User: A tryptophan that follows two glutamates on a helix marks this site on VacJ from Lewinellaceae. How does the starting nanobody sit there?

Target: MDIFDINRYALILTPSTALLKWAISEQPELGEDIDLDDTADLATVFLLPDFAEMEEAEDWVEAHYATLLENLLEEWIADDNLWPDRFEYSHFEKYADYTLSNIVIDTVDASYDEEESD

Starting nanobody: EVQLLESGGGEVQPGGSLRLSCAASGFTVSDYYMHWYRQAPGKQREWVSTIIRRGGTAYAESVKGRFTISRDNAKNTLYLQMSSLRAEDTAVYYCARSSSYYSSDPVWGQGTLVTVKP

This is the structural model for those sequences.
Amino acid sequence: MDIFDINRYALILTPSTALLKWAISEQPELGEDIDLDDTADLATVFLLPDFAEMEEAEDWVEAHYATLLENLLEEWIADDNLWPDRFEYSHFEKYADYTLSNIVIDTVDASYDEEESD
Amino acid sequence: EVQLLESGGGEVQPGGSLRLSCAASGFTVSDYYMHWYRQAPGKQREWVSTIIRRGGTAYAESVKGRFTISRDNAKNTLYLQMSSLRAEDTAVYYCARSSSYYSSDPVWGQGTLVTVKP
């Protein structure tokens, strides 16, 4: 196994209990497969730019919360008529939990798989 | 090779029912957003229904309460159960796959004709 330290932050975005309860209210059969006390398997990982400090990564999240929230809502709430008309940071705080990490290791040689970042 | 193959279309009386099927190959239906669209002669293709990866469903207002989208992951097949059919439901019905909620680049099936006799 080769280990490639990539110069990125990782954002681990998890639906909050409030979002999961909302999704179950719209689709009750989801409740059979979701443990509200153990949601780690529901996370999405986003690779963010390399930042000099963790504070810059937090600022990035605050600047892009609407896009992050949209990503969560499209995963969990199928009918977009139910989404807030305008996203506000308070909606993101209610429906999303996240963690940031500044050490990201890729075990795959990415020389041919490198995404166009621009 | 990714393919979507619709079937189940035909002629039906007003008030009748039909079940459309869309057999998928080359990918797993539950990994994607799956949709039904329809196109009446001389009209633009219009969205009918979506099932998101986690199973939530959404419907166009014109079909809500009459149509039900579903999937069978073991058979890798998408369905549209249509009931209370009306003359305005006459169209070619298309199955579609997309990678994101608002994808501009879906994969389309070839379509199946539904004719509701006047």

Reply: Structures and binding changes alike are a prediction model's estimates for each variant, not measurements. Numbering is sequential along each chain, without an antibody scheme.

In the binder's CDR1, Tyr33 rests on target Glu74 and hydrogen-bonds to its backbone. In CDR2, Arg53 and Arg54 form salt bridges with target Glu75, Ile52 lies against target Trp76 and Ala78, and the loop's backbone hydrogen-bonds to target Gln27. In CDR3, Tyr101 and Tyr102 meet the surface around target Asp80.

User: What is the verdict on R54N: tighter, looser or the same?

Reply: Far looser, by prediction. Besides its salt bridge, Arg54 leans on target Trp76 and bonds through its backbone to Gln27. Asparagine is shorter and neutral, and the variant cannot be placed reliably.

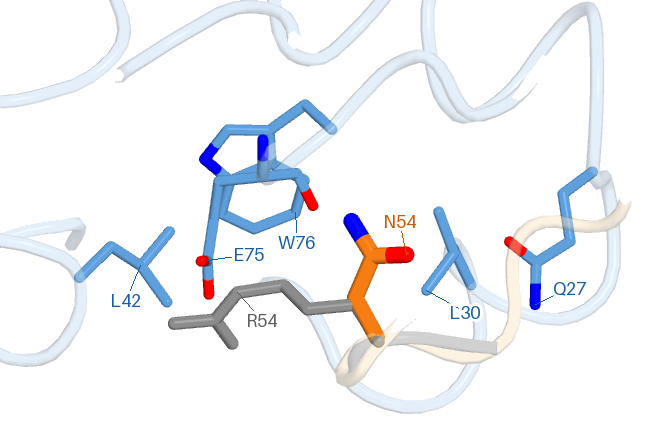
R54N is overlaid on the earlier pose near target Gln27, Glu75 and Trp76, with the old side chain gray, the new one orange and target residues blue. The close-ups each come from a single predicted structure, whose polar contacts are dashed; some don't hold up in repeat predictions, and the text doesn't count them.

User: Can R54K out-bind the running best?

Reply: No, it is predicted to fall far short, with no dependable binding position. Lysine keeps the positive charge, so arginine's flat guanidinium group may offer a fit beside target Trp76 that charge alone cannot.

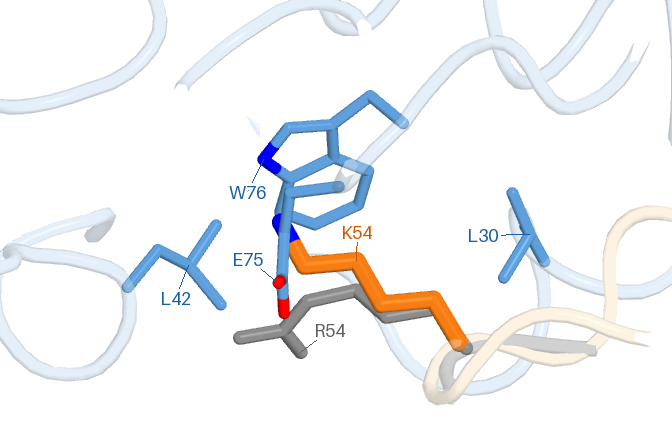
R54K is overlaid on the earlier pose near target Glu75 and Trp76.

User: How does Y101I bind compared with the running best?

Reply: More weakly, in the model. Tyr101 touches target Glu74, Ala78, Asp80 and Trp83 and hydrogen-bonds to the Ala78 backbone. Isoleucine keeps only Glu74, perhaps because it branches close to the backbone and fits this surface poorly.

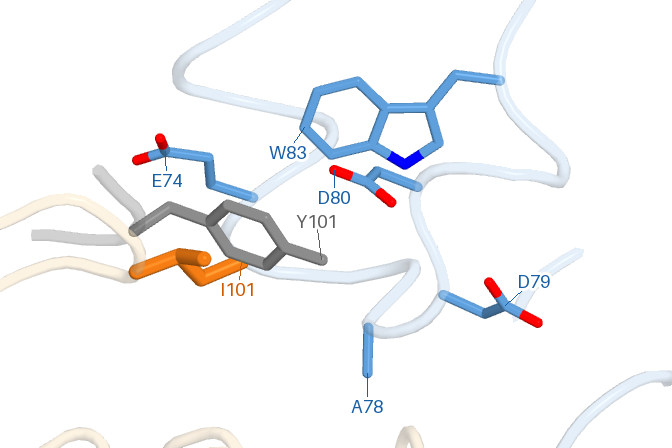
Y101I is shown with target Glu74, Ala78, Asp80 and Trp83.

User: Is G55P a poorer binder than the running best?

Reply: Yes, it is predicted to be much poorer. Gly55 makes a backbone hydrogen bond to target Gln27, while the variant has no convincing placement. Proline lacks an amide hydrogen and restricts the backbone, and either could disrupt this turn.

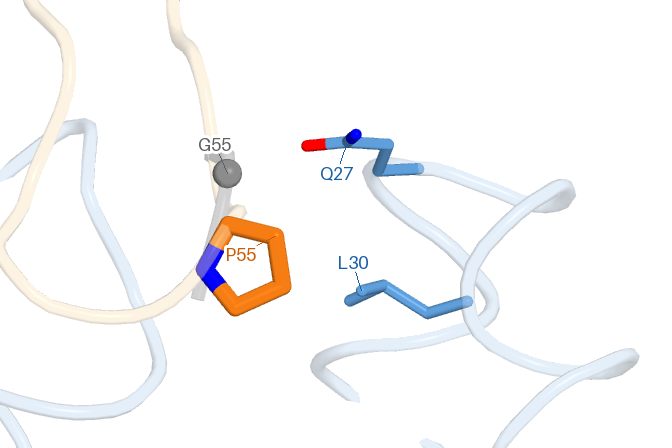
G55P is shown with target Gln27 and Leu30.

User: Might G56N be expected to bind more poorly?

Reply: Yes, far poorer binding is expected. Gly56 also bonds through its backbone to target Gln27. With asparagine the docking becomes uncertain, possibly because a side chain that large crowds the loop.

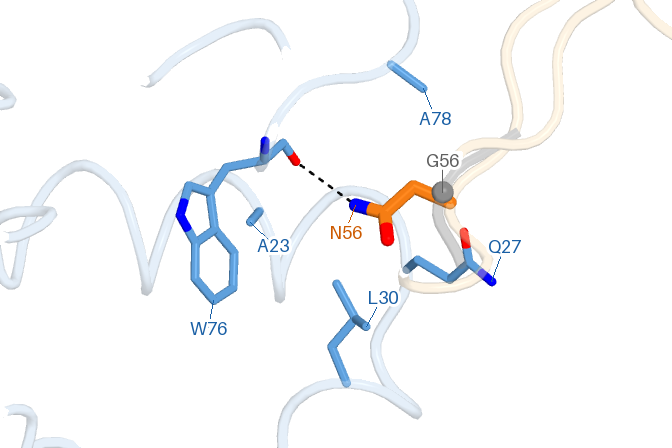
G56N is shown with target Gln27, Leu30, Trp76 and Ala78.

User: What happens to binding with R54S/Y101Q?

Reply: It is predicted to deteriorate sharply, and no reliable complex emerges. Smaller polar side chains replace those lying against target Trp76 and Trp83, though this trial cannot divide the blame.

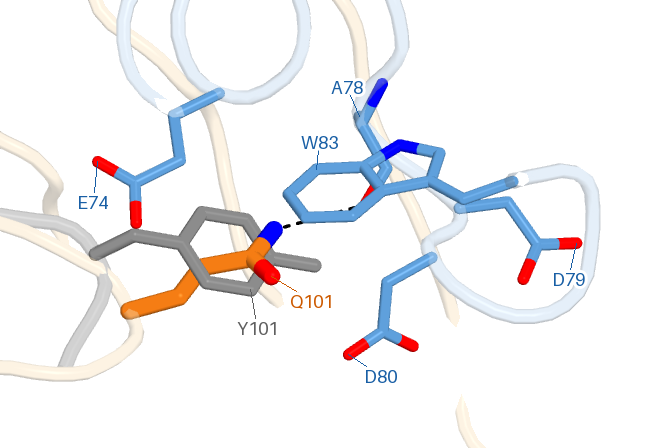
Y101Q is shown with target Glu74, Asp80 and Trp83.

User: Is T57V/Y102W tighter, looser or the same?

Reply: Looser, as modelled. Binder position 57 only grazes the target either way. Tyr102 hydrogen-bonds to target Asp80, whereas tryptophan merely brushes Glu70, Glu74 and Asp80. That lost bond is a plausible cause, but neither mutation is isolated.

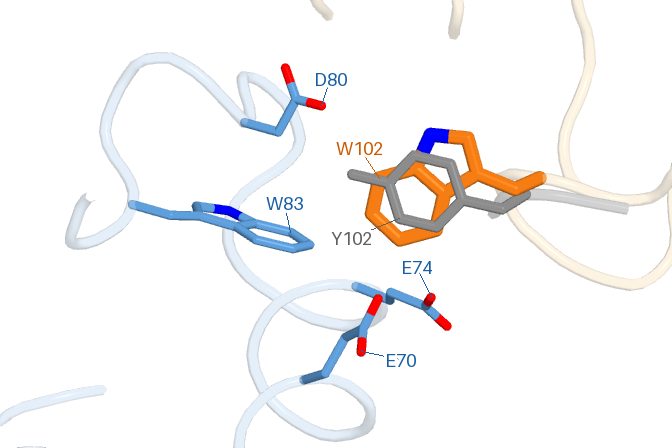
Y102W is shown with target Glu70, Glu74 and Asp80.

User: Can Y33H/Y101F beat the running best?

Reply: No, the prediction is a tie. His33 rests on target Glu75 instead of Glu74, Phe101 only skims Glu74, and binder Arg54 loses its salt bridge. The contacts do not explain why these losses cost so little.

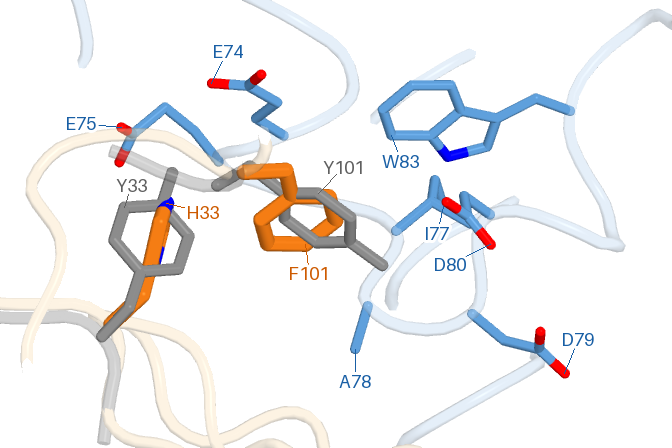
Y33H/Y101F is shown with target Glu74, Glu75, Ala78 and Trp83.

User: How does Y33F/G56A/Y102R compare with the running best?

Reply: Its computed binding is about the same. Phe33 loses the hydrogen bond but lies against target Glu74 and Glu75. The backbone bond to target Gln27 passes from binder position 56 to Thr57. Arg102 forms a salt bridge with target Asp80, while binder Arg54 loses its own. Gains and losses may cancel, and the starting design remains the running best.

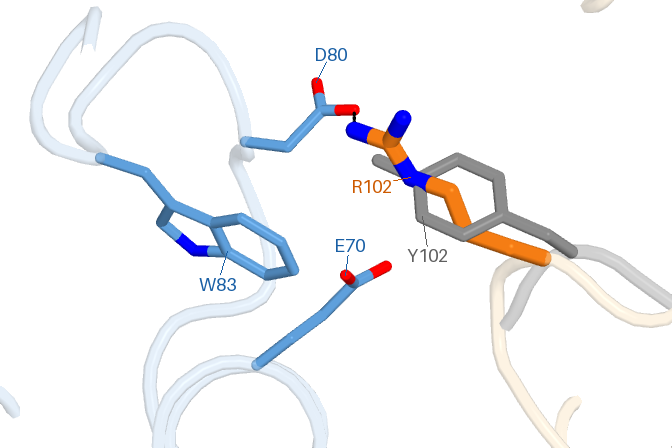
Y102R is shown with target Glu70, Asp80 and Trp83.

User: Is R54F/G55Y a poorer binder?

Reply: Yes, far poorer in the prediction, with no trustworthy placement. The original residues both hydrogen-bond to target Gln27 through their backbones, and two bulky rings may distort that turn.

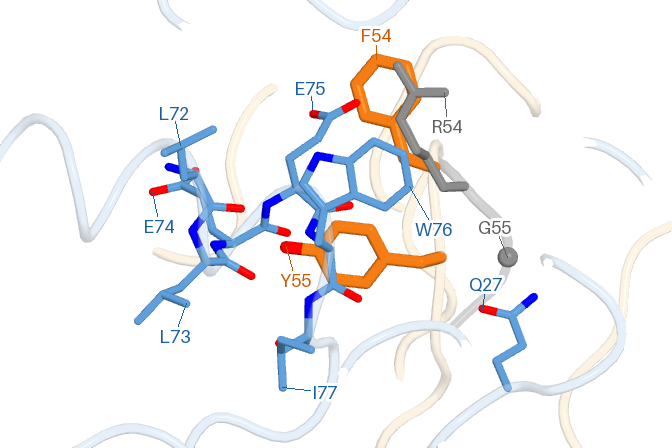
R54F/G55Y is overlaid on the earlier pose near target Gln27, Glu75 and Trp76.

User: Might Y33F/T57I/S100H bind more poorly?

Reply: No, it is expected to bind better. Ser100 has no steady contact, but His100 lies against target Glu74 and hydrogen-bonds to it, as suits a donor beside a carboxylate. Ile57 gains a backbone bond to target Gln27, and binder Tyr102 settles against target Asp80. Phe33 stays on Glu74 without tyrosine's hydrogen bond, and binder Arg54 loses its salt bridge. The gains apparently outweigh the losses, and all three mutations enter the running best.

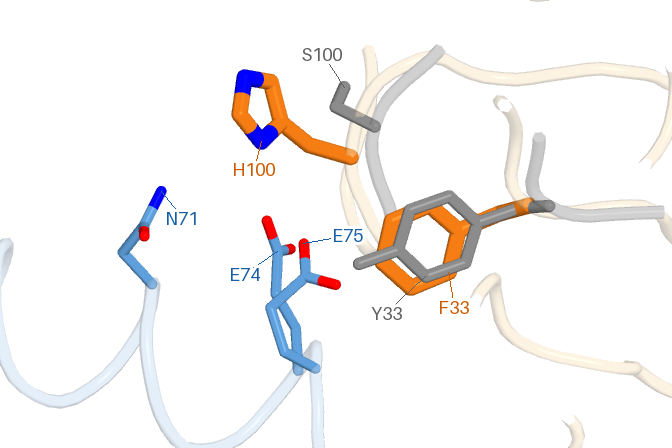
Y33F/S100H is shown with target Asn71, Glu74 and Glu75.

User: What happens when that binder carries F33Y/G56A/H100S?

Reply: Predicted binding deteriorates. Tyr33 regains its bond to the target backbone, and position 56 stays in light contact, but Ser100 gives up histidine's hold on target Glu74. Binder Tyr101 and Tyr102 lose contacts too, suggesting that His100 may help seat CDR3.

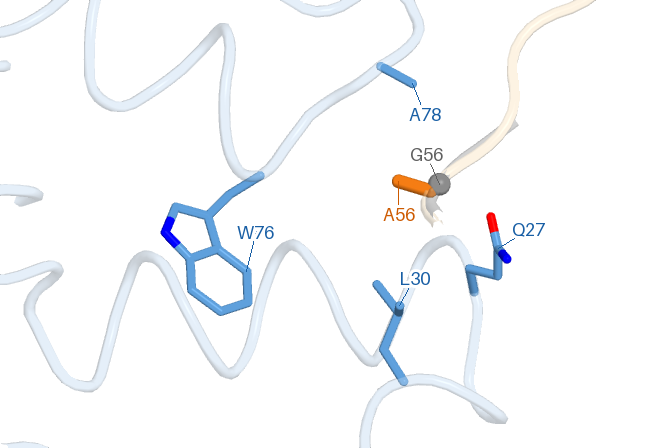
G56A is shown with target Gln27, Leu30, Trp76 and Ala78.

User: What is the verdict on G56A/Y101L?

Reply: Tighter, by prediction, so both mutations carry forward. Ala56 adds a faint contact with target Trp76. Leu101 loses target Ala78 but keeps the backbone bond to Glu74 and still nestles against Glu74, Asp80 and Trp83. Leucine may fit where isoleucine does not, although the surrounding binder differs, and the contacts do not clearly explain the gain.

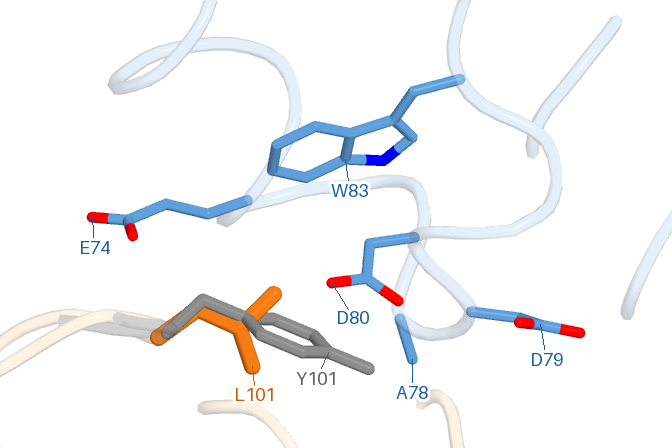
Y101L is shown with target Glu74, Ala78, Asp80 and Trp83.

User: Can I52W out-bind the running best?

Reply: No, it falls far short in the model, which cannot dock it with confidence. Ile52 fits against target Glu75, Trp76 and Ala78, where an indole ring probably has too little room.

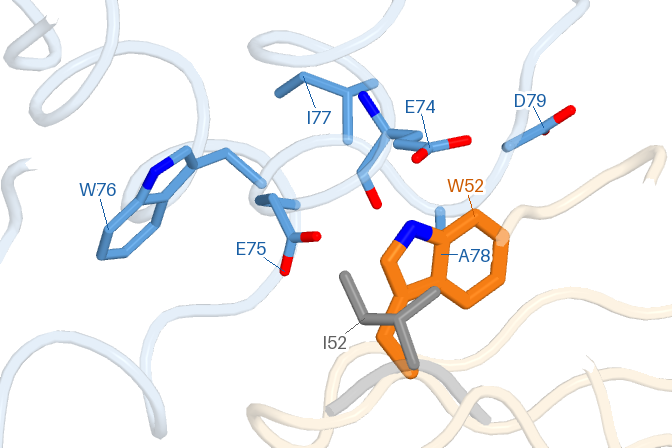
I52W is overlaid on the earlier pose near target Glu75, Trp76 and Ala78.

User: Describe how Y102R binds compared with the running best.

Reply: It is predicted to bind more tightly and becomes the running best. Arginine keeps tyrosine's contact with target Asp80 and Trp83 and replaces the hydrogen bond to Asp80 with a salt bridge. This mutation stands alone, and a positive charge on an acidic patch is the likely reason for the gain.

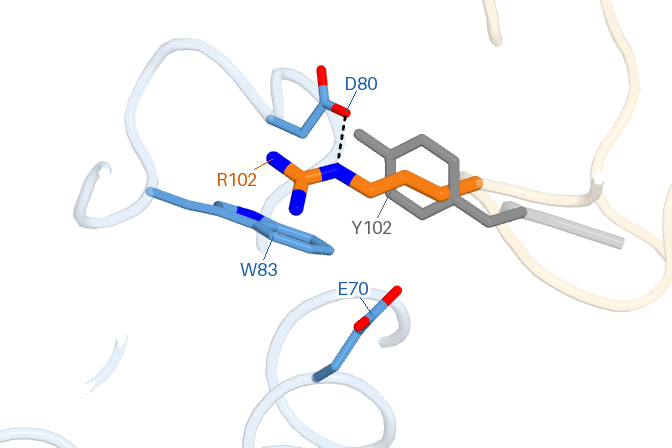
Y102R is shown with target Glu70, Asp80 and Trp83.

User: Is R54T a poorer binder than the running best?

Reply: Yes, it is computed to be poorer. Threonine still touches target Trp76 and adds a hydrogen bond to the Glu75 backbone, so the contacts leave the drop unexplained. Arginine's shape and charge may help even without a salt bridge.

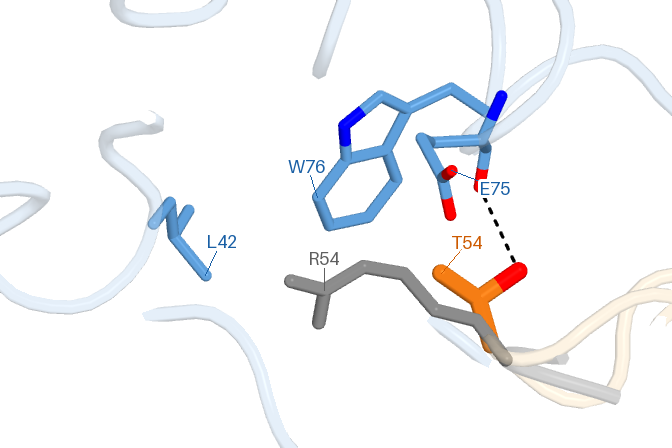
R54T is shown with target Leu42, Glu75 and Trp76.

User: Might R53E/R54K/L101N be expected to bind more poorly?

Reply: Yes, much poorer binding is expected, with no credible placement. Glu53 puts a negative charge where arginine pairs with target Glu75, Lys54 replaces the arginine on target Trp76, and polar Asn101 replaces the leucine against target Trp83. Any of these could contribute.

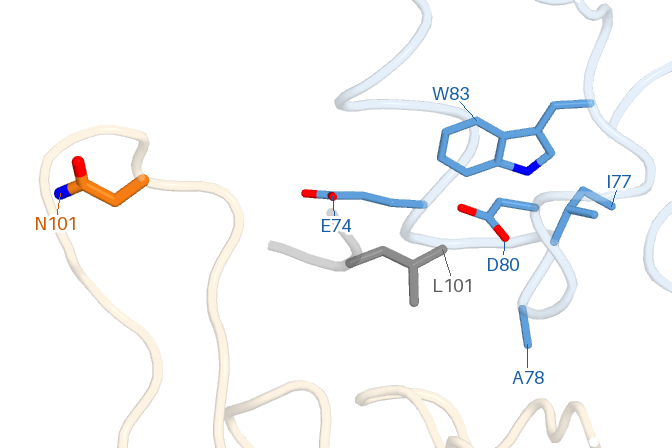
L101N is overlaid on the earlier pose near target Glu74, Asp80 and Trp83.

User: Which design is best overall, and what does this target want?

Reply: The best carries Y33F/G56A/T57I/S100H/Y101L/Y102R. It is predicted to bind far better than the start, with a confidently modelled interface.

Final nanobody: EVQLLESGGGEVQPGGSLRLSCAASGFTVSDYFMHWYRQAPGKQREWVSTIIRRGAIAYAESVKGRFTISRDNAKNTLYLQMSSLRAEDTAVYYCARSSHLRSSDPVWGQGTLVTVKP

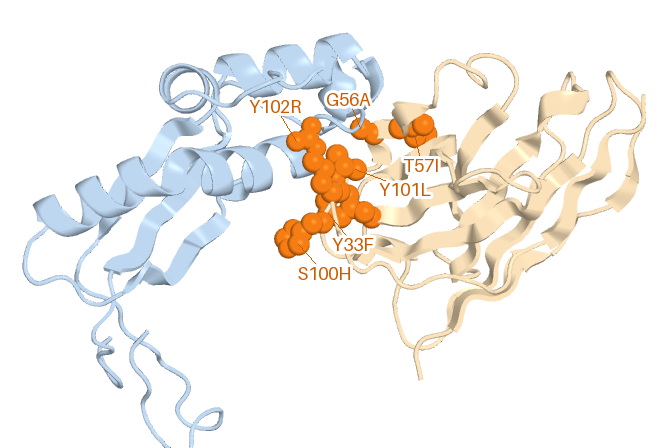
The final complex shows the target in pale blue and the binder in pale orange, with side chains that differ from the start as orange spheres.

The predictions favor a binder that meets this site's acidic residues with positive charges and hydrogen bonds while fitting closely against its tryptophans. In CDR3, that means histidine at 100 for target Glu74, leucine at 101 against Glu74, Asp80 and Trp83, and arginine at 102 for Asp80. Binder Phe33 also covers Glu74. Of the retained mutations, only Y102R shows its benefit alone.

In CDR2, they favor compact, hydrophobic Ile52 against target Trp76 and Ala78, Arg53 paired with target Glu75, and Arg54 on target Trp76. Binder Gly55 stays, small Ala56 and the Ile57 backbone meet target Gln27, and binder Ala58 rests on target Ala78 and Asp79.

In the binder, they argue against replacing Arg54, even with lysine, and against tryptophan at 52, proline at 55, asparagine at 56 and isoleucine at 101. Glutamate at 53, tyrosine at 55, amide side chains at 101 and tryptophan at 102 also look unfavorable, though these appear only alongside other mutations.